# Fitting a nanobody to a GIY-YIG domain

The surface covered by this nanobody had a largely hydrophobic center, with leucines on a helix and a valine and tyrosines on nearby strands, bordered by charged and polar residues. It belonged to a GIY-YIG domain-containing protein from Mastigocoleus. Nothing was measured in a lab: every structure and outcome here was computed.

Target: MIVPKAVKPKLLPSIRLDNLEKLPEIAAIYFVLNDKEEVLYIGKTENIKQKWNSNAKQELLKVTRNAIITYFPVASADSLNQIETTLIKWFKPEYNVTEKNDCQFR

Starting nanobody: EVQLVESGGGLVQPGGSLRLSCAASGRTSGIYIMGWYRQAPGKGRELVAGILSIGGLTGYADSVKGRFTISRDNAKNTLYLQMNSLRPEDTAVYYCAFVLLDDDYYDDDEQEYWGQGTLVTVSS

Structure prediction before any mutation:
Amino acid sequence: MIVPKAVKPKLLPSIRLDNLEKLPEIAAIYFVLNDKEEVLYIGKTENIKQKWNSNAKQELLKVTRNAIITYFPVASADSLNQIETTLIKWFKPEYNVTEKNDCQFR
Amino acid sequence: EVQLVESGGGLVQPGGSLRLSCAASGRTSGIYIMGWYRQAPGKGRELVAGILSIGGLTGYADSVKGRFTISRDNAKNTLYLQMNSLRPEDTAVYYCAFVLLDDDYYDDDEQEYWGQGTLVTVSS
């Protein structure tokens, strides 16, 4: 059981755009923070290195440099959904919306 | 899968204005970047402007700063590029791009989506 109040997103390892090759190939929960260190969004990934390894993503992130992304490693990918849900309930990030704008595929 | 349809291109005199639109449909939830690229004849594709889906963060190529404004209507899932003070060197095919940063379950889905392009010609 994760203890949400013990998770300090701003103290977690951050994703550096110029050091993406140093990221581990691990499952993780990630946090998007604003400049006031408020949690805007919580997501999950089975491979944090692969998530950010697109040249197009790197180019676009250079343009939108103000986002702060930190990550919390998760030992088992099977736990990602539960941990993400627990942290979303605790932090209540503004952009973790349950409704989707999709037209056809849901 | 995301589908992008650009519109609003055309012929305009130097100093004029155009507004490009990019309607997005399909899976558009989560964290993503939408942006405008352009490709002039015989040149490579270059980034013009981008906007992050959360936080309203925007960025611009130096060549368009102060003249172009990117914005998004979240309710209509539509990206805009307001282009003012147009110059002949802005002549290009403009492409809308959608880059997924948040793929919850599968990394083998396409993470970059591109529109078909809309031509902007700035000429006397």
């Amino acid at each position: 059981m994760i203890v949400p109040k013990a998770v300090k997103p701003k103290l977690l390892p951050s994703i550096r755009l110029d050091n993406l090759e140093k990221l581990p190939e691990i499952a993780a929960i990630y946090f998007v923070l604003n400049d006031k260190e408020e949690v805007l969004y919580i997501g999950k990934t089975e491979n944090i290195k692969q998530k950010w390894n697109s040249n197009a993503k790197q180019e676009l992130l250079k343009v939108t440099r103000n986002a702060i992304i930190t990550y919390f490693p998760v030992a088992s990918a099977d736990s990602l959904n539960q941990i993400e849900t627990t942290l979303i309930k605790w932090f209540k990030p503004e952009y973790n919306v349950t409704e989707k704008n999709d037209c056809q595929f849901r | 899968e995301v589908q992008l349809v650009e519109s609003g291109g055309g012929l305009v005199q130097p100093g004029g204005s155009l507004r490009l639109s990019c309607a997005a449909s399909g899976r558009t939830s989560g964290i993503y970047i939408m942006g405008w690229y352009r490709q002039a004849p015989g040149k490579g594709r270059e980034l013009v402007a981008g906007i992050l889906s959360i936080g309203g963060l925007t960025g611009y190529a130096d060549s368009v700063k102060g003249r172009f404004t990117i914005s998004r209507d979240n309710a209509k899932n539509t990206l805009y590029l307001q282009m003012n003070s147009l110059r002949p060197e802005d002549t290009a095919v403009y492409y809308c791009a959608f880059v997924l940063l948040d793929d919850d379950y599968y990394d083998d889905d396409e993470q970059e989506y591109w529109g078909q392009g809309t031509l902007v010609t700035v000429s006397s």

Each new design was made from, and compared with, the best so far, called the working design. All mutations were in the nanobody, which is numbered sequentially rather than by an antibody scheme.

## 1. I33W+G50M

I33W+G50M decreased predicted affinity. Ile33 in CDR1 had rested on the target's helical Leu60 and Leu61, while Gly50 in CDR2 grazed its Val63. No reliable pose emerged, so the new contacts were unknown, but two much larger side chains may have crowded the helix.

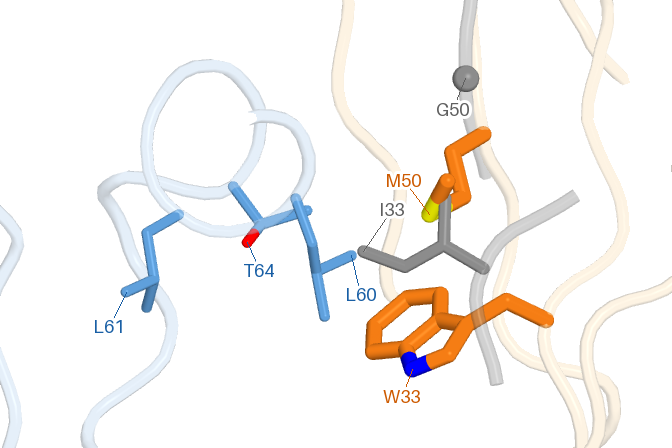
I33W+G50M near target Leu60, Leu61 and Thr64, with old side chains in gray, new ones in orange and target residues in blue. Only one of the repeated predictions is pictured each time, with dashes for its possible hydrogen bonds; some don't hold up in repeat predictions, and the text doesn't count them.

## 2. I31V+G55L+D104A

I31V+G55L+D104A scored below the working design, with no dependable pose. The mutations shortened CDR1's Ile31, which had packed on target Tyr41, added bulk at CDR2's Gly55 beside target Tyr95, and removed a CDR3 charge near target Glu84. Any relief from that repulsion was apparently outweighed.

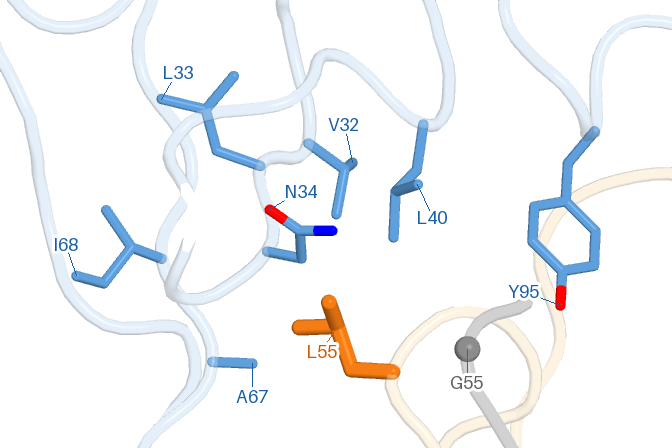
G55L among target Val32, Leu33, Leu40 and Tyr95.

## 3. G59A+D104V

G59A+D104V was predicted to be neutral. The pose shifted, and Ala59 in CDR2 packed on target Val63, which glycine had only brushed. Val104 escaped the like charge of target Glu84 but found no steady partner. The starting sequence remained the working design.

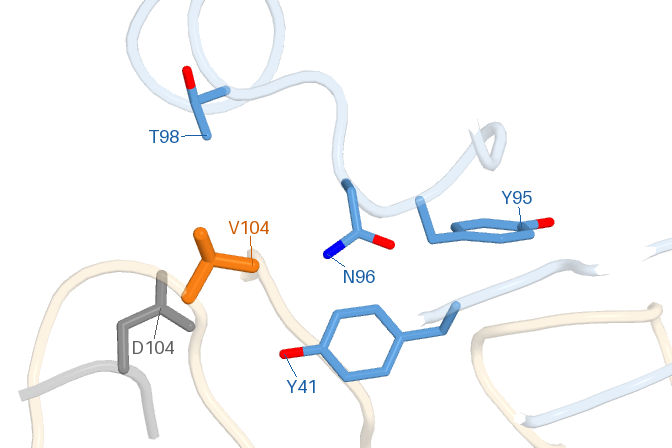
D104V near target Tyr41, Tyr95, Asn96 and Thr98, with the old binder laid onto the new pose.

## 4. L57G+L101F

With L57G+L101F, predicted affinity held level. Glycine gave up CDR2's packing on the target's Asn66 and Ala67. In CDR3, Leu101 had lain against target Trp52 and Lys57, its backbone hydrogen-bonded to Lys51. In a shifted pose, Phe101 instead packed on target Tyr30, Val32, Trp52 and Ile69, perhaps offsetting the losses.

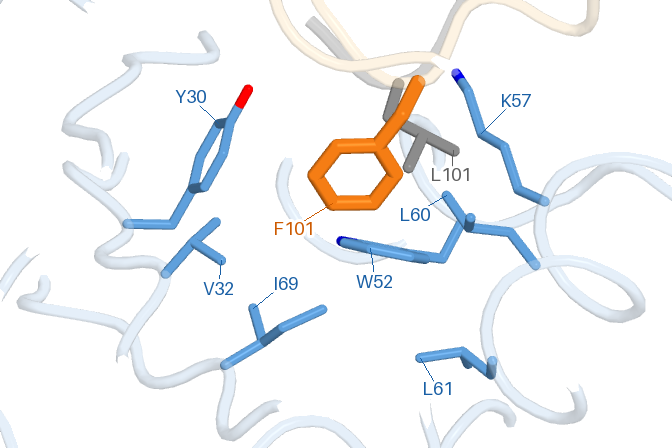
L101F among target Tyr30, Val32, Trp52 and Ile69.

## 5. G26S+D102E

G26S+D102E scored about even with the working design. Asp102 in CDR3 had hydrogen-bonded to target Tyr30 and Tyr41 and formed a salt bridge with Lys51. The longer glutamate kept none of this, and Ser26 in CDR1 lost a faint touch on target Cys103. As the nanobody moved, its Leu52 reached target Leu60 and its Asp104 left target Glu84, possibly compensating.

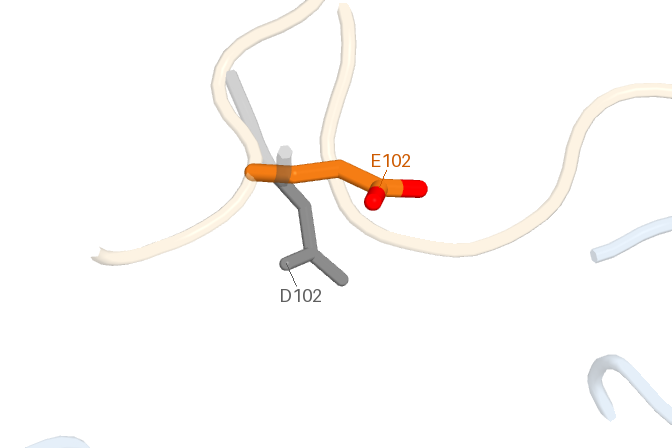
D102E, with the old binder laid onto the new pose and no target residue close enough to draw.

## 6. D102S+Y105F

D102S+Y105F was predicted to be neutral. Ser102 lost the aspartate's polar network, and neither aromatic residue at CDR3 position 105 engaged the target steadily. The pose changed, and nanobody Glu110 formed a salt bridge with target Lys57. Despite its convincing contacts, Asp102 seemed replaceable.

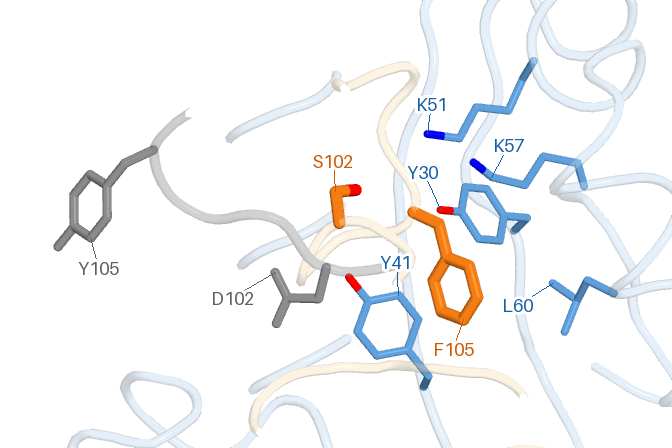
D102S+Y105F with target Tyr30, Tyr41, Lys51 and Lys57, the old binder laid onto the new pose.

## 7. D104K+E112K

The CDR3 charge reversals D104K+E112K left predicted affinity about the same. Lys104 only skimmed target Glu99, and Lys112 lost the glutamate's hydrogen bond to target Ser54 and its packing on Ala56. The repositioned nanobody gained a backbone-to-backbone hydrogen bond between its Gly59 and target Val63.

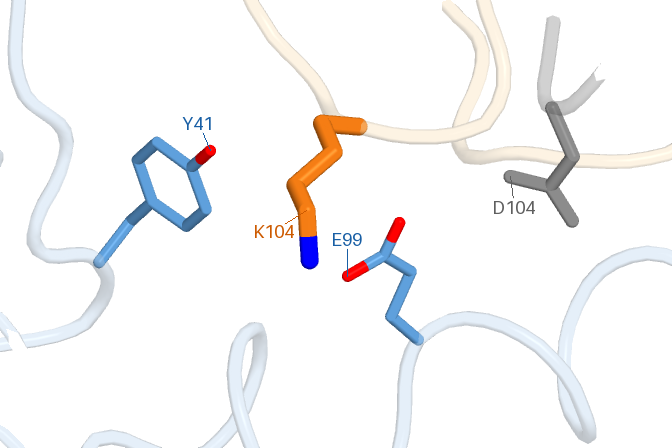
D104K near target Tyr41 and Glu99, with the old binder laid onto the new pose.

## 8. I54V+L57Y

Predicted affinity increased with I54V+L57Y, both in CDR2. Ile54 had packed on target Val32 and Tyr95. In a shifted pose, the smaller valine also reached Leu40 and Tyr41, suggesting a snugger fit. Tyr57 kept leucine's packing on target Asn66 and Ala67, extended it to Thr64, and hydrogen-bonded to the backbone of target Leu33. Tyrosine can suit such a rim by pairing a broad ring with a polar tip.

The bond from nanobody Gly59 to target Val63 also appeared, and Asp104 left target Glu84. Neither mutation could be credited alone, and both entered the working design.

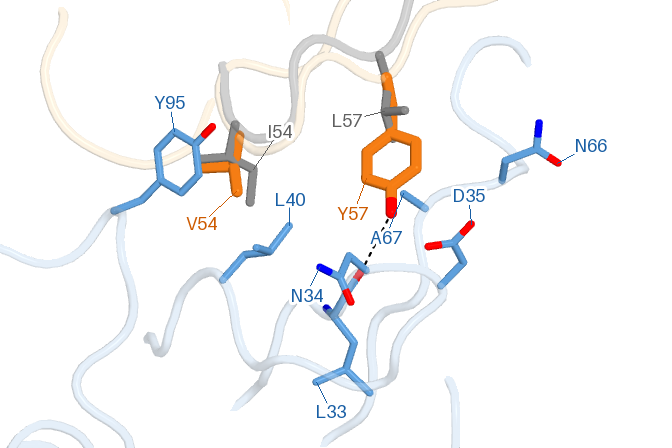
I54V+L57Y with target Leu33, Leu40, Asn66, Ala67 and Tyr95.

## 9. G50S+V99F

G50S+V99F was predicted to be strongly deleterious, and no trustworthy pose was found. Gly50 had sat lightly against target Leu60, Val63 and Thr64, while CDR3's Val99 packed on target Lys57 and Leu60. Both replacements added volume against the helix, where there may have been little room.

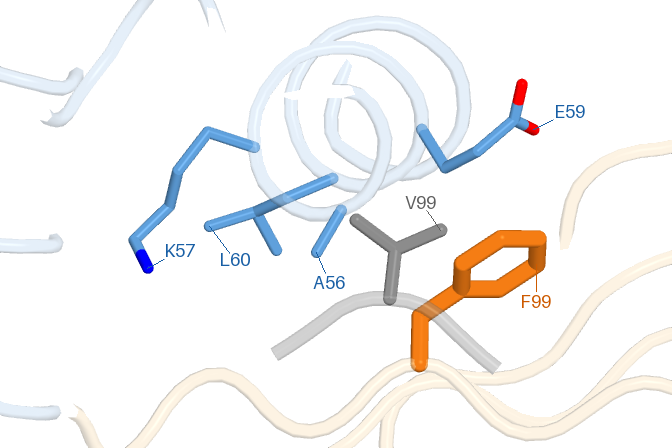
V99F beside target Ala56, Lys57, Glu59 and Leu60.

## 10. L52F+V54Y+E112W

L52F+V54Y+E112W scored far below the working design and could not be placed with confidence. Leu52 in CDR2 had skirted target Thr64 and Ala67, and Glu112 had hydrogen-bonded to target Ser54. Of the three new aromatics, Tyr54 was a plausible culprit, since it needed to fit where valine already met target Val32, Leu40, Tyr41 and Tyr95.

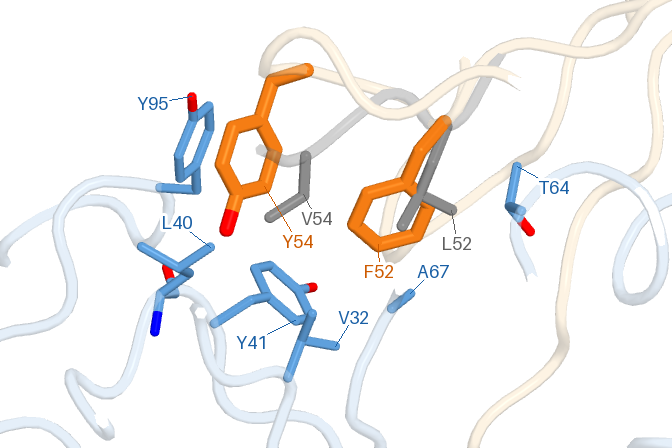
L52F+V54Y laid onto the earlier design's pose, with target Val32, Leu40, Tyr41, Thr64, Ala67 and Tyr95.

## 11. T58W+G59L

Predicted affinity fell sharply with T58W+G59L, leaving no credible pose. In CDR2, Thr58 had grazed target Val63 and Gly59 had bonded to its backbone. Alanine at 59 had been tolerated earlier, but these bulkier residues may have held the two backbones apart.

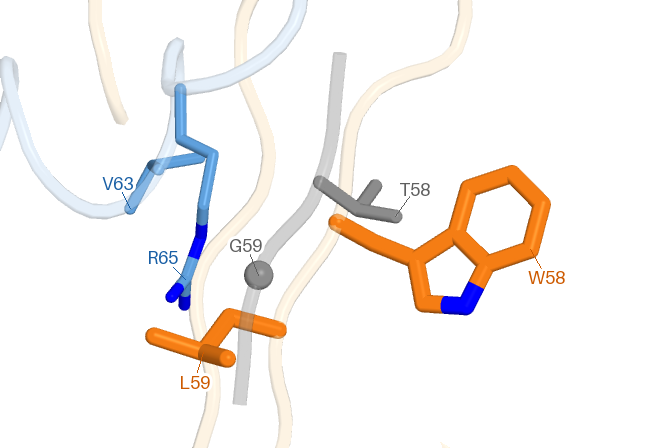
T58W+G59L near target Val63 and Arg65.

## 12. G55L+Y57L+V99S

G55L+Y57L+V99S was predicted to be highly deleterious, and its pose was unresolved. Leu57 lacked the hydroxyl for bonding to target Leu33, and Ser99 offered less hydrophobic surface to target Lys57 and Leu60. Gly55 had made a backbone hydrogen bond to target Tyr95. Both designs containing G55L lost ground, hinting that the loop preferred glycine, though the mutation was never tested alone.

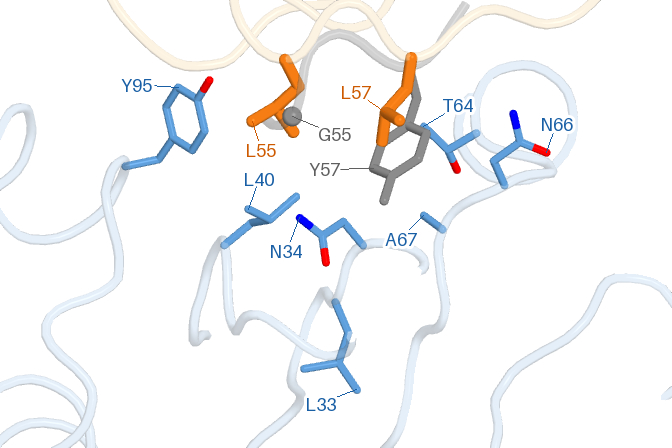
G55L+Y57L with target Leu33, Leu40, Asn66, Ala67 and Tyr95.

## 13. L100E+E112W

L100E+E112W, both in CDR3, lowered predicted affinity. Glu100 lost leucine's slight contact with target Lys57, and Trp112 traded target Ser54 and Ala56 for packing on Asn55 and Glu59. The pose shifted, bringing new contacts with target Glu59 and Leu60. However, framework Leu47 left target Leu60 and Val63, and nanobody Val54 left target Tyr41, apparently a poor exchange.

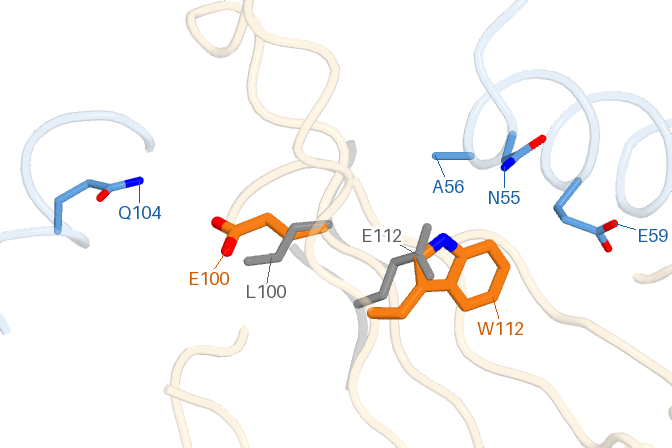
L100E+E112W with target Asn55, Ala56, Glu59 and Gln104, the old binder laid onto the new pose.

## 14. T28S+I31L+D103G

T28S+I31L+D103G produced a large increase in predicted affinity. In CDR1, Leu31 kept isoleucine's packing on target Tyr30 and Tyr41 and added Val32, while position 28 stayed clear of the target. In CDR3, Asp103 had hardly met target Lys51, whereas Gly103 hydrogen-bonded to it through the backbone.

Glycine's flexibility may have let the loop settle, since the backbone of Leu101 also gained a bond to target Trp52. Nanobody Ile33 reached target Thr64, although Gly55 lost its bond to target Tyr95. The mutations' separate shares were unknown, and all three joined the working design.

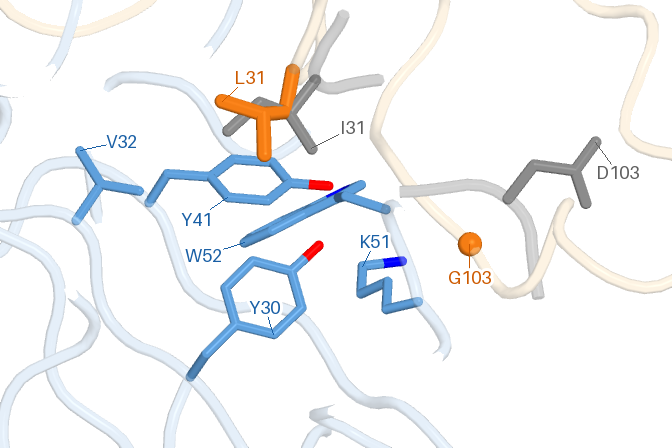
I31L+D103G with target Tyr30, Val32, Tyr41, Lys51 and Trp52.

## 15. L100D+Y106D+E112R

L100D+Y106D+E112R scored below the new working design. These CDR3 positions kept their contacts: light touches on target Lys57 and Gln50, and packing on Ala56, respectively. The cost may have come from the shift in pose, which restored Asp102's hydrogen bond to target Tyr30 but separated Ile33 from target Thr64 and broke Leu101's bond to target Trp52.

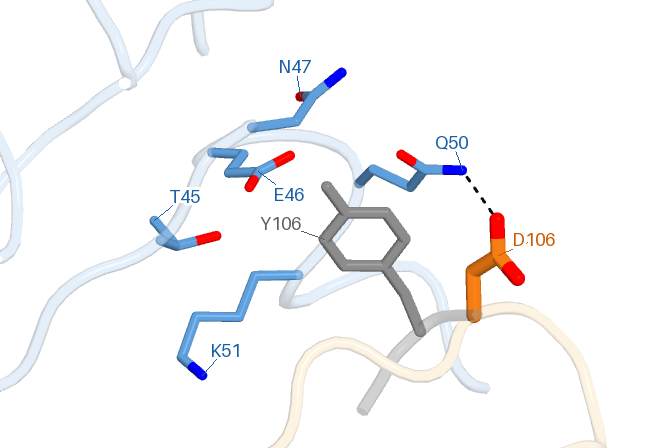
Y106D near target Thr45, Glu46, Asn47, Gln50 and Lys51.

## 16. E110V+E112R

E110V+E112R cut predicted affinity steeply. Position 110 had no steady target contact before or after, and Arg112 only brushed target Ala56, where glutamate had packed. Nanobody Val2, Ser28 and Phe98 picked up target Phe105, but Ile33 left target Thr64, Val99 left target Lys57, and Leu101 lost its bond to target Trp52. Removing two negative charges may have unsettled CDR3 beside this lysine-bearing surface.

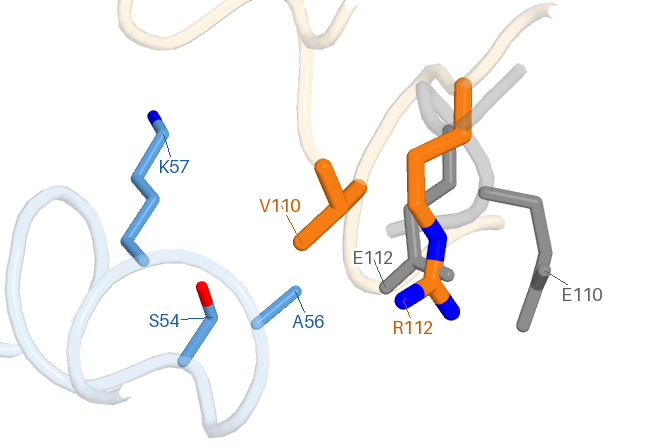
E110V+E112R near target Ser54, Ala56 and Lys57.

## 17. I33S+Y57L+D108P

I33S+Y57L+D108P was predicted to be markedly deleterious. Ser33 kept target Leu60 but lost Thr64. Leu57 still packed on target Asn66 and Ala67, without tyrosine's hydrogen bond to Leu33. Pro108 in CDR3, like the aspartate, had no steady partner.

Framework Tyr37 also left target Leu60, and Val54 left target Val32. A regained bond from Gly55 to target Tyr95 and packing of Tyr105 on target Asn47 evidently could not make up for the thinner hydrophobic center.

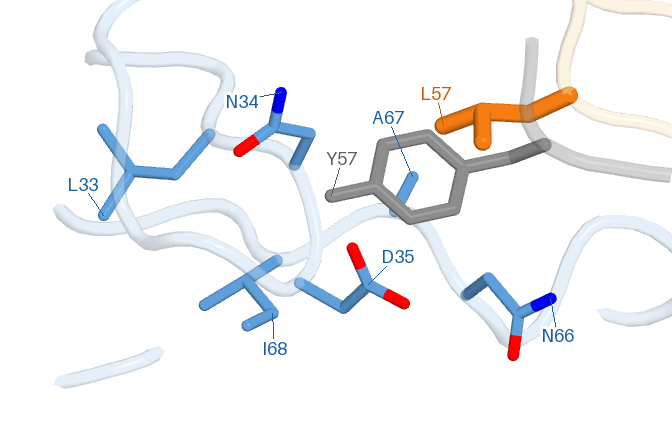
Y57L with target Leu33, Asn34, Asn66 and Ala67.

## 18. Y106D+E110V+E112R

Predicted affinity decreased with Y106D+E110V+E112R. In a shifted pose, Asp106 packed on target Gln50, which tyrosine had only grazed. Arg112 kept target Ala56 and added a salt bridge with Glu59, while Val110 stayed unengaged. Val99 again lost target Lys57, and Leu101 its bond to target Trp52. The drop was smaller than in design 16, suggesting that Y106D softened the loss in this setting.

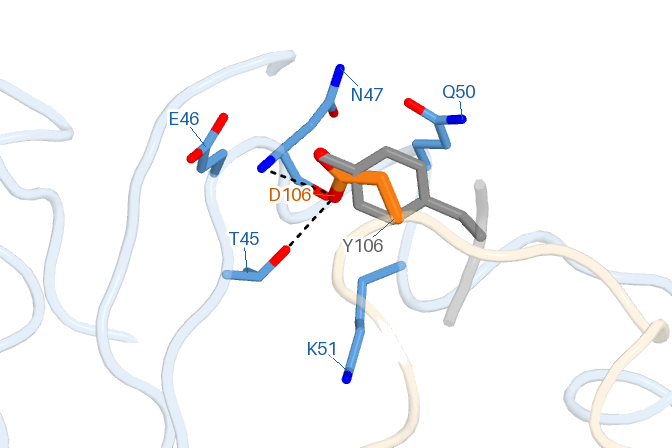
Y106D beside target Thr45, Glu46, Asn47, Gln50 and Lys51.

## What the target wants from a binder

Design 14 was the best overall. It carried T28S+I31L+I54V+L57Y+D103G, scored far above the starting nanobody and had a confidently predicted interface.

Final nanobody: EVQLVESGGGLVQPGGSLRLSCAASGRSSGLYIMGWYRQAPGKGRELVAGILSVGGYTGYADSVKGRFTISRDNAKNTLYLQMNSLRPEDTAVYYCAFVLLDGDYYDDDEQEYWGQGTLVTVSS

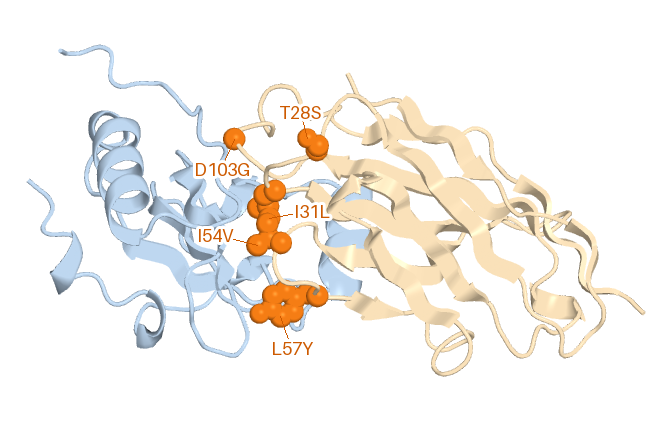
The final complex, with the target in pale blue, the nanobody in pale orange and side chains that differ from the start as orange spheres.

The predictions favored modestly sized hydrophobic side chains at the center. Leu31 and Val54 covered the target's strands around Val32 and Tyr41, while Ile33, Leu47 and Val99 met its helix around Leu60. Tyrosines suited the places where packing and hydrogen bonding were both available: Tyr37 at target Glu59 and Leu60, and Tyr57 at target Asn66, Ala67 and the Leu33 backbone.

In CDR3, the favored arrangement had a hydrophobic Leu101 against target Trp52, Lys57 and Leu61, with a flexible Gly103 nearby. Their backbones bonded to target Lys51, and that of Leu101 to Trp52 as well. Asp104 hydrogen-bonded to target Thr45 and the Glu46 backbone, despite the like charge there.

The predictions argued against enlarging Gly50 or Gly55, placing bulky residues at 54, 58 or 59, swapping Ile33 or Val99 for an aromatic or serine, and returning Tyr57 to leucine. Glu112 also looked worth keeping: lysine was tolerated early on, but every design with arginine or tryptophan there scored lower. All these mutations came in combinations, so each warning is an inference. Overall, extra salt bridges and edge contacts were not predicted to pay when the central packing or the CDR3 backbone bonds gave way.